Refining a minibinder against a metallophosphoesterase

The target is a metallophosphoesterase from Paracoccaceae, possibly a single domain of it: MTFWYTADLHFGHESITPDARRPFRDTAHMDAALIEALWQKVGPEDDLWVIGDFAFGPKAKDPDWLLALYAQLPGARRHLIVGNHDGPLTQALPWDSVSLLAEVADLAAPLPVTLCHYPMMTWNGARKGALHLFGHVHGHWQGSANSLNVGVDVWDYAPVTIAEAARRAKALPKHKHWKDVEPRA

The starting design is a 63-residue minibinder: MTEKDRARLEYYLERVAFLEAILRAVDSDSDNKGSKSSKETRRNLERALKRYKRKAKEYEKLQ

Structure prediction before any mutation:
């Protein structure tokens, strides 16, 4: 059983395709590629954590389209951390959990992992090395030694494990304000 | 077949049943029948069904 993390899938979002820097012909091509990448990684015993911005655009206002999209998600359990584009219809899908902020016990992590759609300046256990995973910023920032962007735009459109996130974080500097918000770290 | 393999087969069969139920619901929605969005939704569900059915067959062969 493995936790898989992703963010900013933006299923159905037409303006995010080639004109918005994602290398797909159209949303149908993008949505299929995103589903395929999830299927390649997420197994039948695993949890999928979507750290916000699941779907966007006119199709995201169609409950049948949303449910059909949700039905294609792999894993034993699917969880939503609500992002700024996750409206009532997306939140009403049959997620195993829905929250704005979560602390999760990932068996591959030494400390609980803090999940929020937004990059936080500090979080519970941050001083002791607990990781924070976020989305929202797309390709503009990979994250820091202490907090990491798990959005598809910086992970070749695939989900990641905490071990993969931690490995990348080791190569990154602490965020600009770390000494201000965790002076005793 | 191991107990883990049996659990995976059951998982994939449950996913097939779930997707078939969603497909029936999509097909019964007269407001959107024949629309471009409804046709795309149906194709995506059929693609997912093929994947789950293929996986179920792989585990059935371990009998």

All structures and binding effects here are computed in silico, not measured. The binder lays two helices against the target. On the first, Arg8, Tyr11 and Tyr12 gather around target Pro44, Arg15 hydrogen-bonds to the backbone of target Ala71 and Leu73, and Phe18, Leu19 and Ile22 cover target Ala71 and Leu67. On the second, Arg51, Tyr52 and Lys55 rest against target Trp39. Each variant mutates the current lead, initially this design, and is compared with it.

How does mutating arginine 15 to methionine and glutamate 40 to aspartate affect the binder? Predicted binding is far weaker, with no reliable pose. Methionine cannot donate the hydrogen bonds Arg15 makes to the target backbone, and the shorter aspartate may not reach target Lys59, the salt-bridge partner of Glu40. This variant cannot separate the two effects.

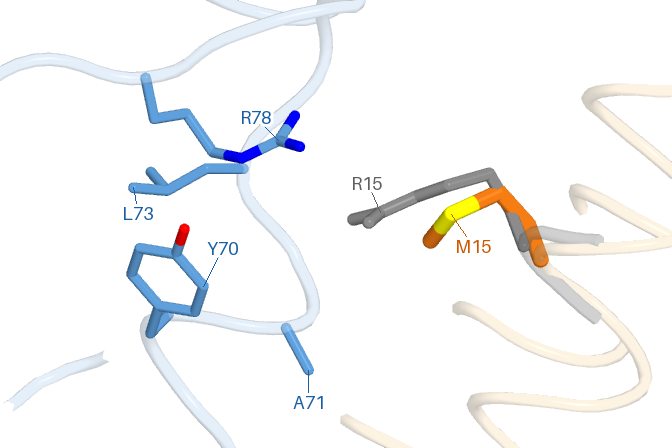
Arginine 15 to methionine, overlaid on the earlier pose near target Ala71, Leu73 and Arg78, with the old side chain gray, the new one orange and target residues blue. In every panel, a dashed line is a polar contact in that particular model; some don't hold up in repeat predictions, and the text doesn't count them.

Does alanine 48 to serine, with arginine 51 to alanine, raise affinity? No, predicted affinity falls. Ser48 adds a hydrogen bond to target Gln72, but Ala51, though still touching target Trp39, gives up the salt bridge to target Glu36. Binder Ser37 also loses its hydrogen bond to target Asp62. These losses plausibly outweigh the gains.

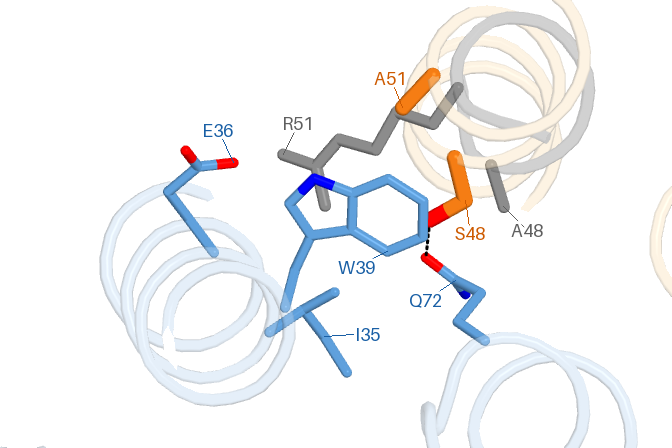
Arginine 51 to alanine and alanine 48 to serine, with target Glu36, Trp39 and Gln72.

Is a variant with arginine 15 to glycine, arginine 51 to lysine and lysine 55 to arginine better, worse or equivalent? It is predicted to be far worse, and cannot be placed with confidence. The swaps beside target Trp39 preserve charge, so suspicion falls on glycine, which removes the side chain bonded to the target backbone and tends to loosen a helix.

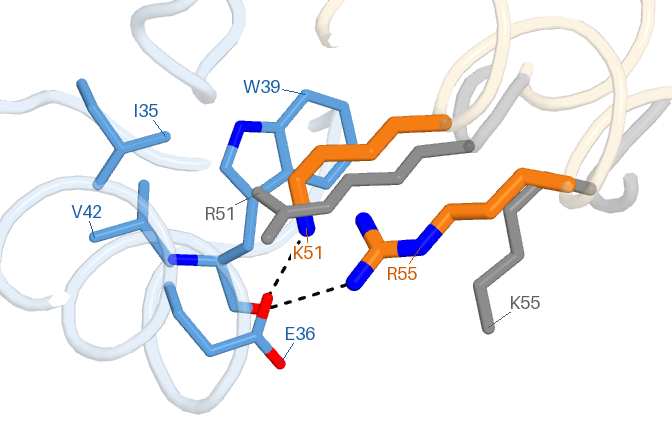
Arginine 51 to lysine and lysine 55 to arginine, with target Glu36 and Trp39.

How does isoleucine 22 to valine compare with the current lead? It is predicted to bind better, and becomes the current lead. Valine keeps the contact with target Leu67, while binder Val26 now packs against target Asp64. Trimming one carbon may let this end of the first helix settle closer.

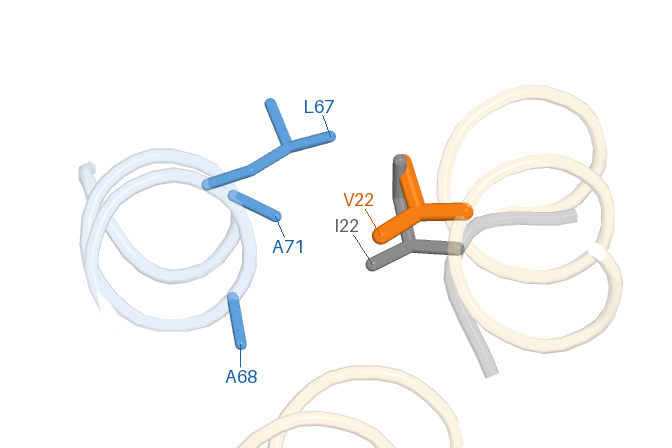
Isoleucine 22 to valine, with target Leu67, Ala68 and Ala71.

Do phenylalanine 18 to tryptophan, aspartate 29 to tyrosine and leucine 45 to histidine improve affinity? No, predicted affinity drops sharply, and no dependable pose emerges. Tryptophan may crowd target Tyr70 and Ala71, where Phe18 sits, and histidine is a more polar partner than leucine for target Ala68. Tyrosine removes a negative charge near target Asp64 but adds bulk. No single culprit can be identified.

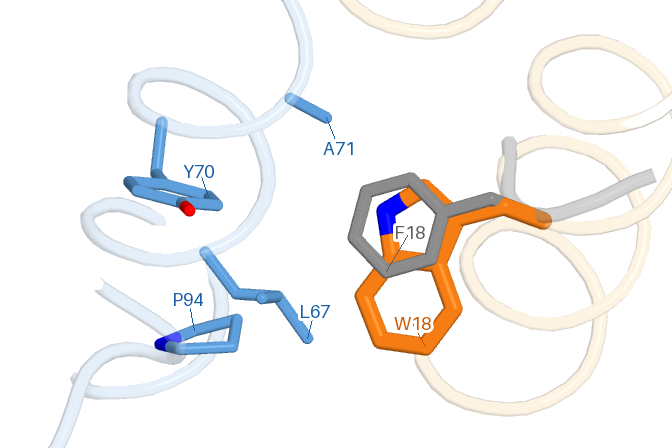
Phenylalanine 18 to tryptophan, overlaid on the earlier pose near target Leu67, Tyr70 and Ala71.

Do aspartate 29 to arginine and asparagine 44 to glycine leave the binder better, worse or equivalent? Far better, by prediction, and both join the current lead. Asp29, in the binder's loop, sat near the like-charged target Asp64, whereas arginine packs against it and forms a salt bridge. Position 44 only grazes the target before and after. Turning repulsion into attraction is the likeliest explanation, though glycine may contribute.

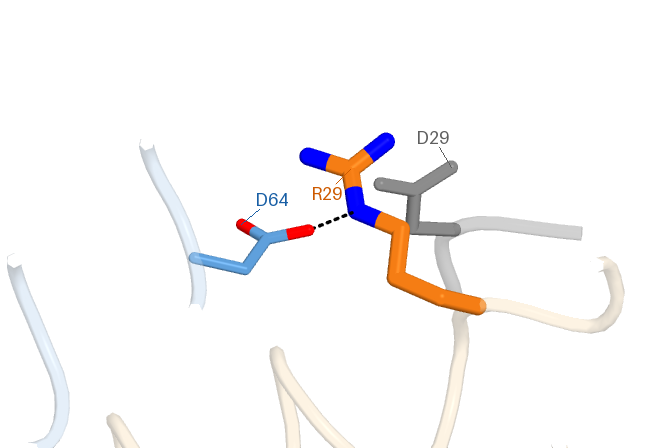
Aspartate 29 to arginine, with target Asp64.

What is the effect of leucine 19 to asparagine, glycine 44 to lysine and alanine 48 to glutamine? The variant is expected to bind far less well than the current lead. Gln48 gains a hydrogen bond to the backbone of target Gln72, but polar Asn19 nearly loses target Ala71, and Lys44 merely brushes the surface. Binder Arg15 also loses its bond to target Leu73, and Val22 leaves target Ala71, suggesting that the first helix sits less snugly.

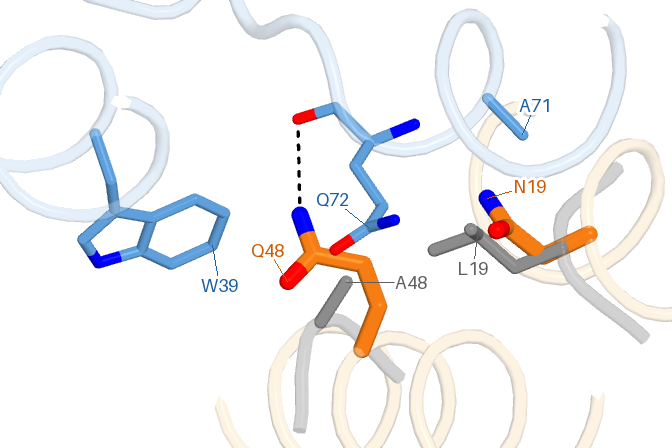
Alanine 48 to glutamine and leucine 19 to asparagine, with target Ala71 and Gln72.

Is alanine 7 to arginine a gain-of-affinity mutation? No, predicted affinity is about unchanged. Neither side chain makes lasting contact with the target, so the added charge appears to have no partner. The current lead stays.

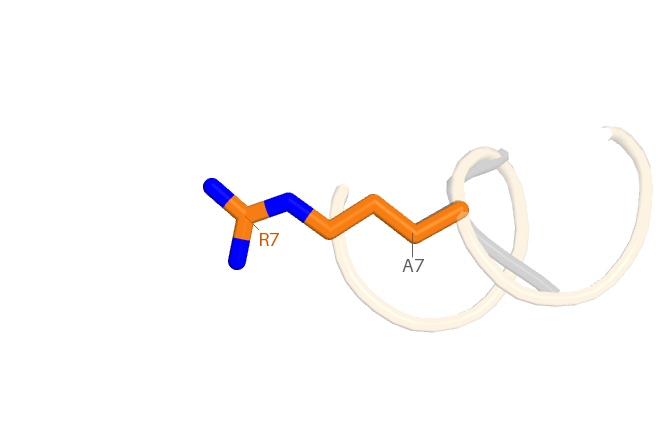
Alanine 7 to arginine, with no target residue close enough to draw.

Is the combination of alanine 7 to arginine, glutamate 46 to arginine and tyrosine 52 to phenylalanine better, worse or equivalent? It is predicted to be roughly equivalent and is not kept. Positions 7 and 46 remain off the interface. Phenylalanine rests on target Trp39 as tyrosine does, suggesting that the hydroxyl is dispensable.

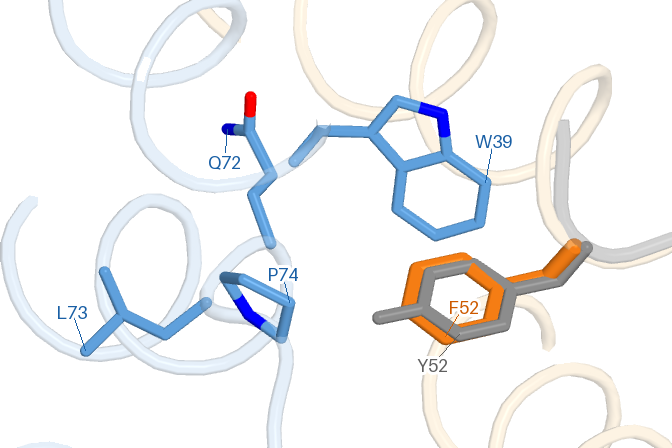
Tyrosine 52 to phenylalanine, with target Trp39, Gln72 and Pro74.

How does alanine 7 to arginine fare alongside glutamate 40 to aspartate? It probably matches the current lead in computed binding, and is set aside. Arg7 again finds no partner. Asp40 still touches target Ala28 but loses the salt bridge to target Lys59, which therefore seems to contribute little.

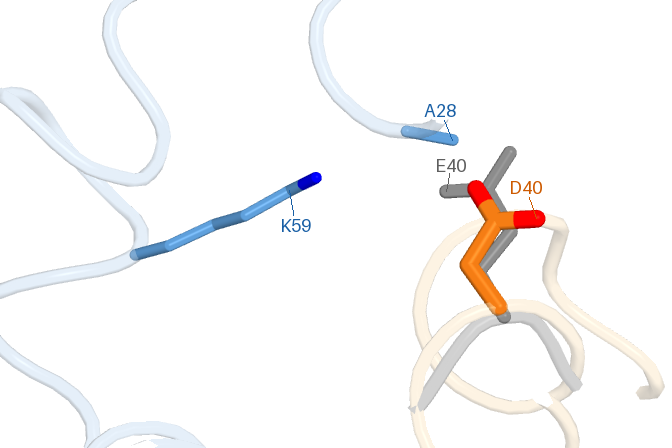
Glutamate 40 to aspartate, with target Ala28 and Lys59.

Do leucine 19 to methionine and leucine 45 to proline strengthen binding? No, they are predicted to weaken it. Met19 keeps target Ala71, Pro45 keeps target Ala68, and both reach target Gln72, yet binder Val22 loses target Ala71 and Glu40 loses target Ala28. Proline lacks the backbone hydrogen that a helix needs and may distort the second helix, although methionine could share the blame.

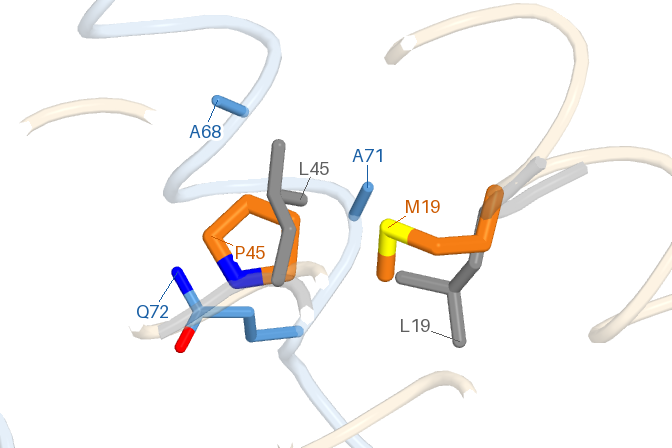
Leucine 45 to proline and leucine 19 to methionine, with target Ala68, Ala71 and Gln72.

Does arginine 15 to tryptophan make a better, worse or equivalent binder? A far worse one is predicted, with no trustworthy pose. Here position 15 changes alone. A rigid, bulky ring probably cannot reach the backbone oxygens of target Ala71 and Leu73 as the slender arginine does. This also makes position 15 the likely cause in the earlier methionine and glycine variants.

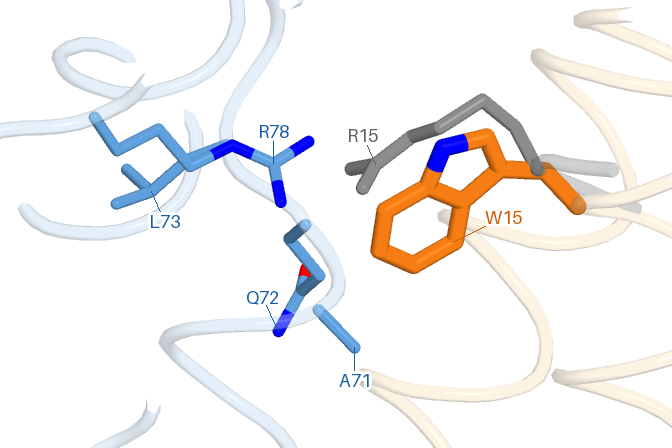
Arginine 15 to tryptophan, with target Ala71, Leu73 and Arg78.

How do arginine 8 to isoleucine, arginine 29 to proline and glycine 44 to tyrosine affect the current lead? Modelled binding is far poorer, and the pose becomes uncertain. Neither isoleucine nor proline can keep the salt bridges that Arg8 makes to target Glu45 and Arg29 to target Asp64. Tyrosine also adds bulk near target Gln72. Any of these could be responsible.

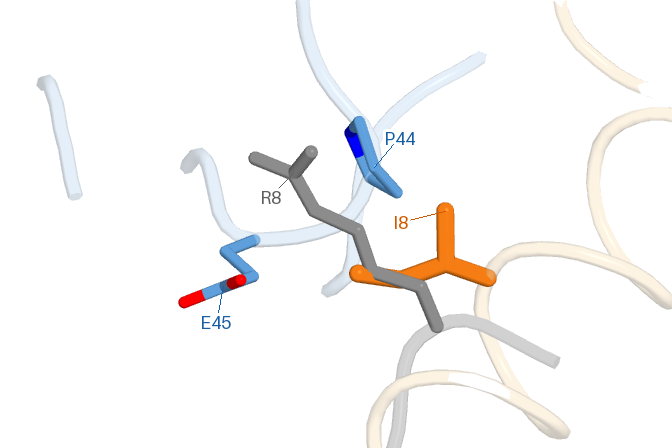
Arginine 8 to isoleucine, with target Pro44 and Glu45.

Does lysine 53 to arginine increase affinity? No, predicted affinity stays about level, and lysine remains. The swap preserves charge at a position with no stable target contact. Binder Arg51 picks up some packing against target Glu36, to no evident benefit.

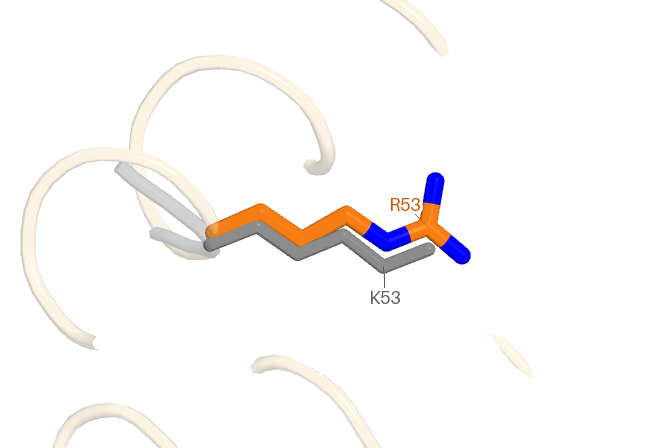
Lysine 53 to arginine, with no target residue close enough to draw.

Is arginine 15 to glutamine, with tyrosine 52 to methionine, better, worse or equivalent? The prediction is far worse. Gln15 replaces the repulsion from target Arg78 with a hydrogen bond, but abandons the backbone of target Ala71 and Leu73. Met52 still touches target Trp39, while binder Lys55 no longer does. The backbone bonds seem worth more than relief from the like charge, though losing the aromatic ring may also hurt.

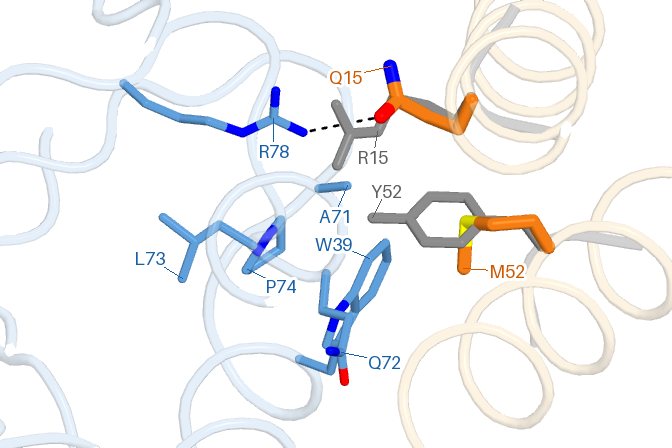
Arginine 15 to glutamine and tyrosine 52 to methionine, with target Trp39, Ala71, Leu73 and Arg78.

How does glutamate 40 to aspartate perform on its own? It is expected to bind about as well as the current lead, which keeps glutamate. The shorter side chain loses the salt bridge to target Lys59 and only skims target Ala28, reinforcing the impression that these contacts are peripheral.

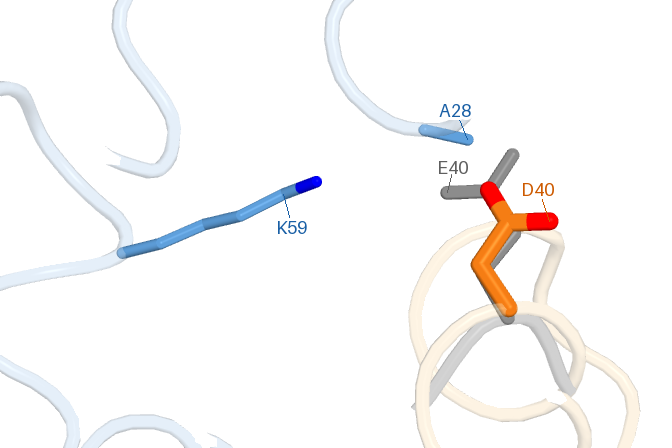
Glutamate 40 to aspartate, with target Ala28 and Lys59.

Do alanine 7 to arginine, arginine 15 to lysine and serine 38 to arginine raise affinity? Yes, predicted affinity improves, and all three are kept. Lys15 preserves the hydrogen bonds to target Ala71 and Leu73, still near target Arg78. Arg7 and Arg38 make no lasting contact. Binder Arg29 trades its packing on target Asp64 for an added salt bridge to target Asp62, and Leu19 reaches target Gln72. Arg7 was neutral alone, which points toward Lys15 or Arg38, but the contacts do not settle the credit.

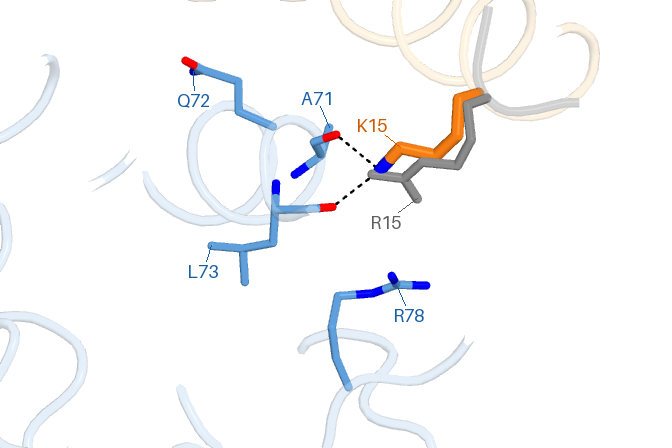
Arginine 15 to lysine, with target Ala71, Leu73 and Arg78.

The best design overall carries Arg7, Lys15, Val22, Arg29, Arg38 and Gly44. It has a confidently modelled interface and is predicted to bind far better than the start: MTEKDRRRLEYYLEKVAFLEAVLRAVDSRSDNKGSKSRKETRRGLERALKRYKRKAKEYEKLQ

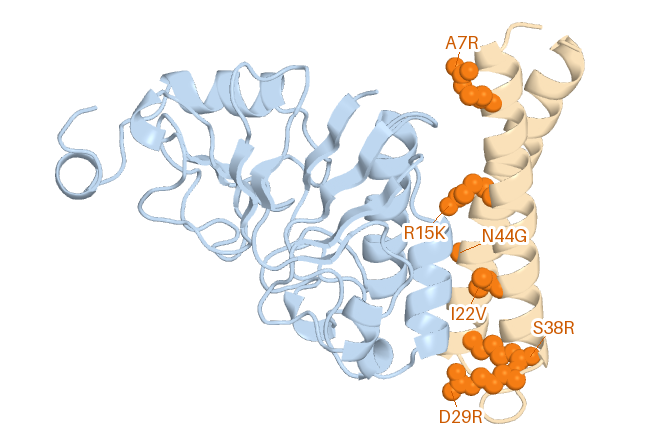
The final complex, with the target pale blue, the binder pale orange and side chains that differ from the start as orange spheres.

What does this target want from a binder? The predictions favor lysine or arginine at binder position 15, donating hydrogen bonds to the backbone of target Ala71 and Leu73. They favor nonpolar side chains at 18, 19, 22 and 45 over the target helix bearing Leu67, Ala68 and Ala71, with valine preferred to isoleucine at 22. Arginines at 8, 29 and 51 complement target Glu45, Asp62 with Asp64, and Glu36, respectively. Binder Tyr11 and Tyr12, never varied, cover target Pro44, and either tyrosine or phenylalanine at 52 suits target Trp39. Binder positions 7, 40, 46 and 53 appear tolerant.

The predictions argue most clearly against an uncharged residue at 15. With less certainty, since these mutations came in groups, they also discourage an acid at 29, stripping the arginines at 8, 29 or 51, polar residues or extra bulk in the nonpolar patch, and proline within the second helix.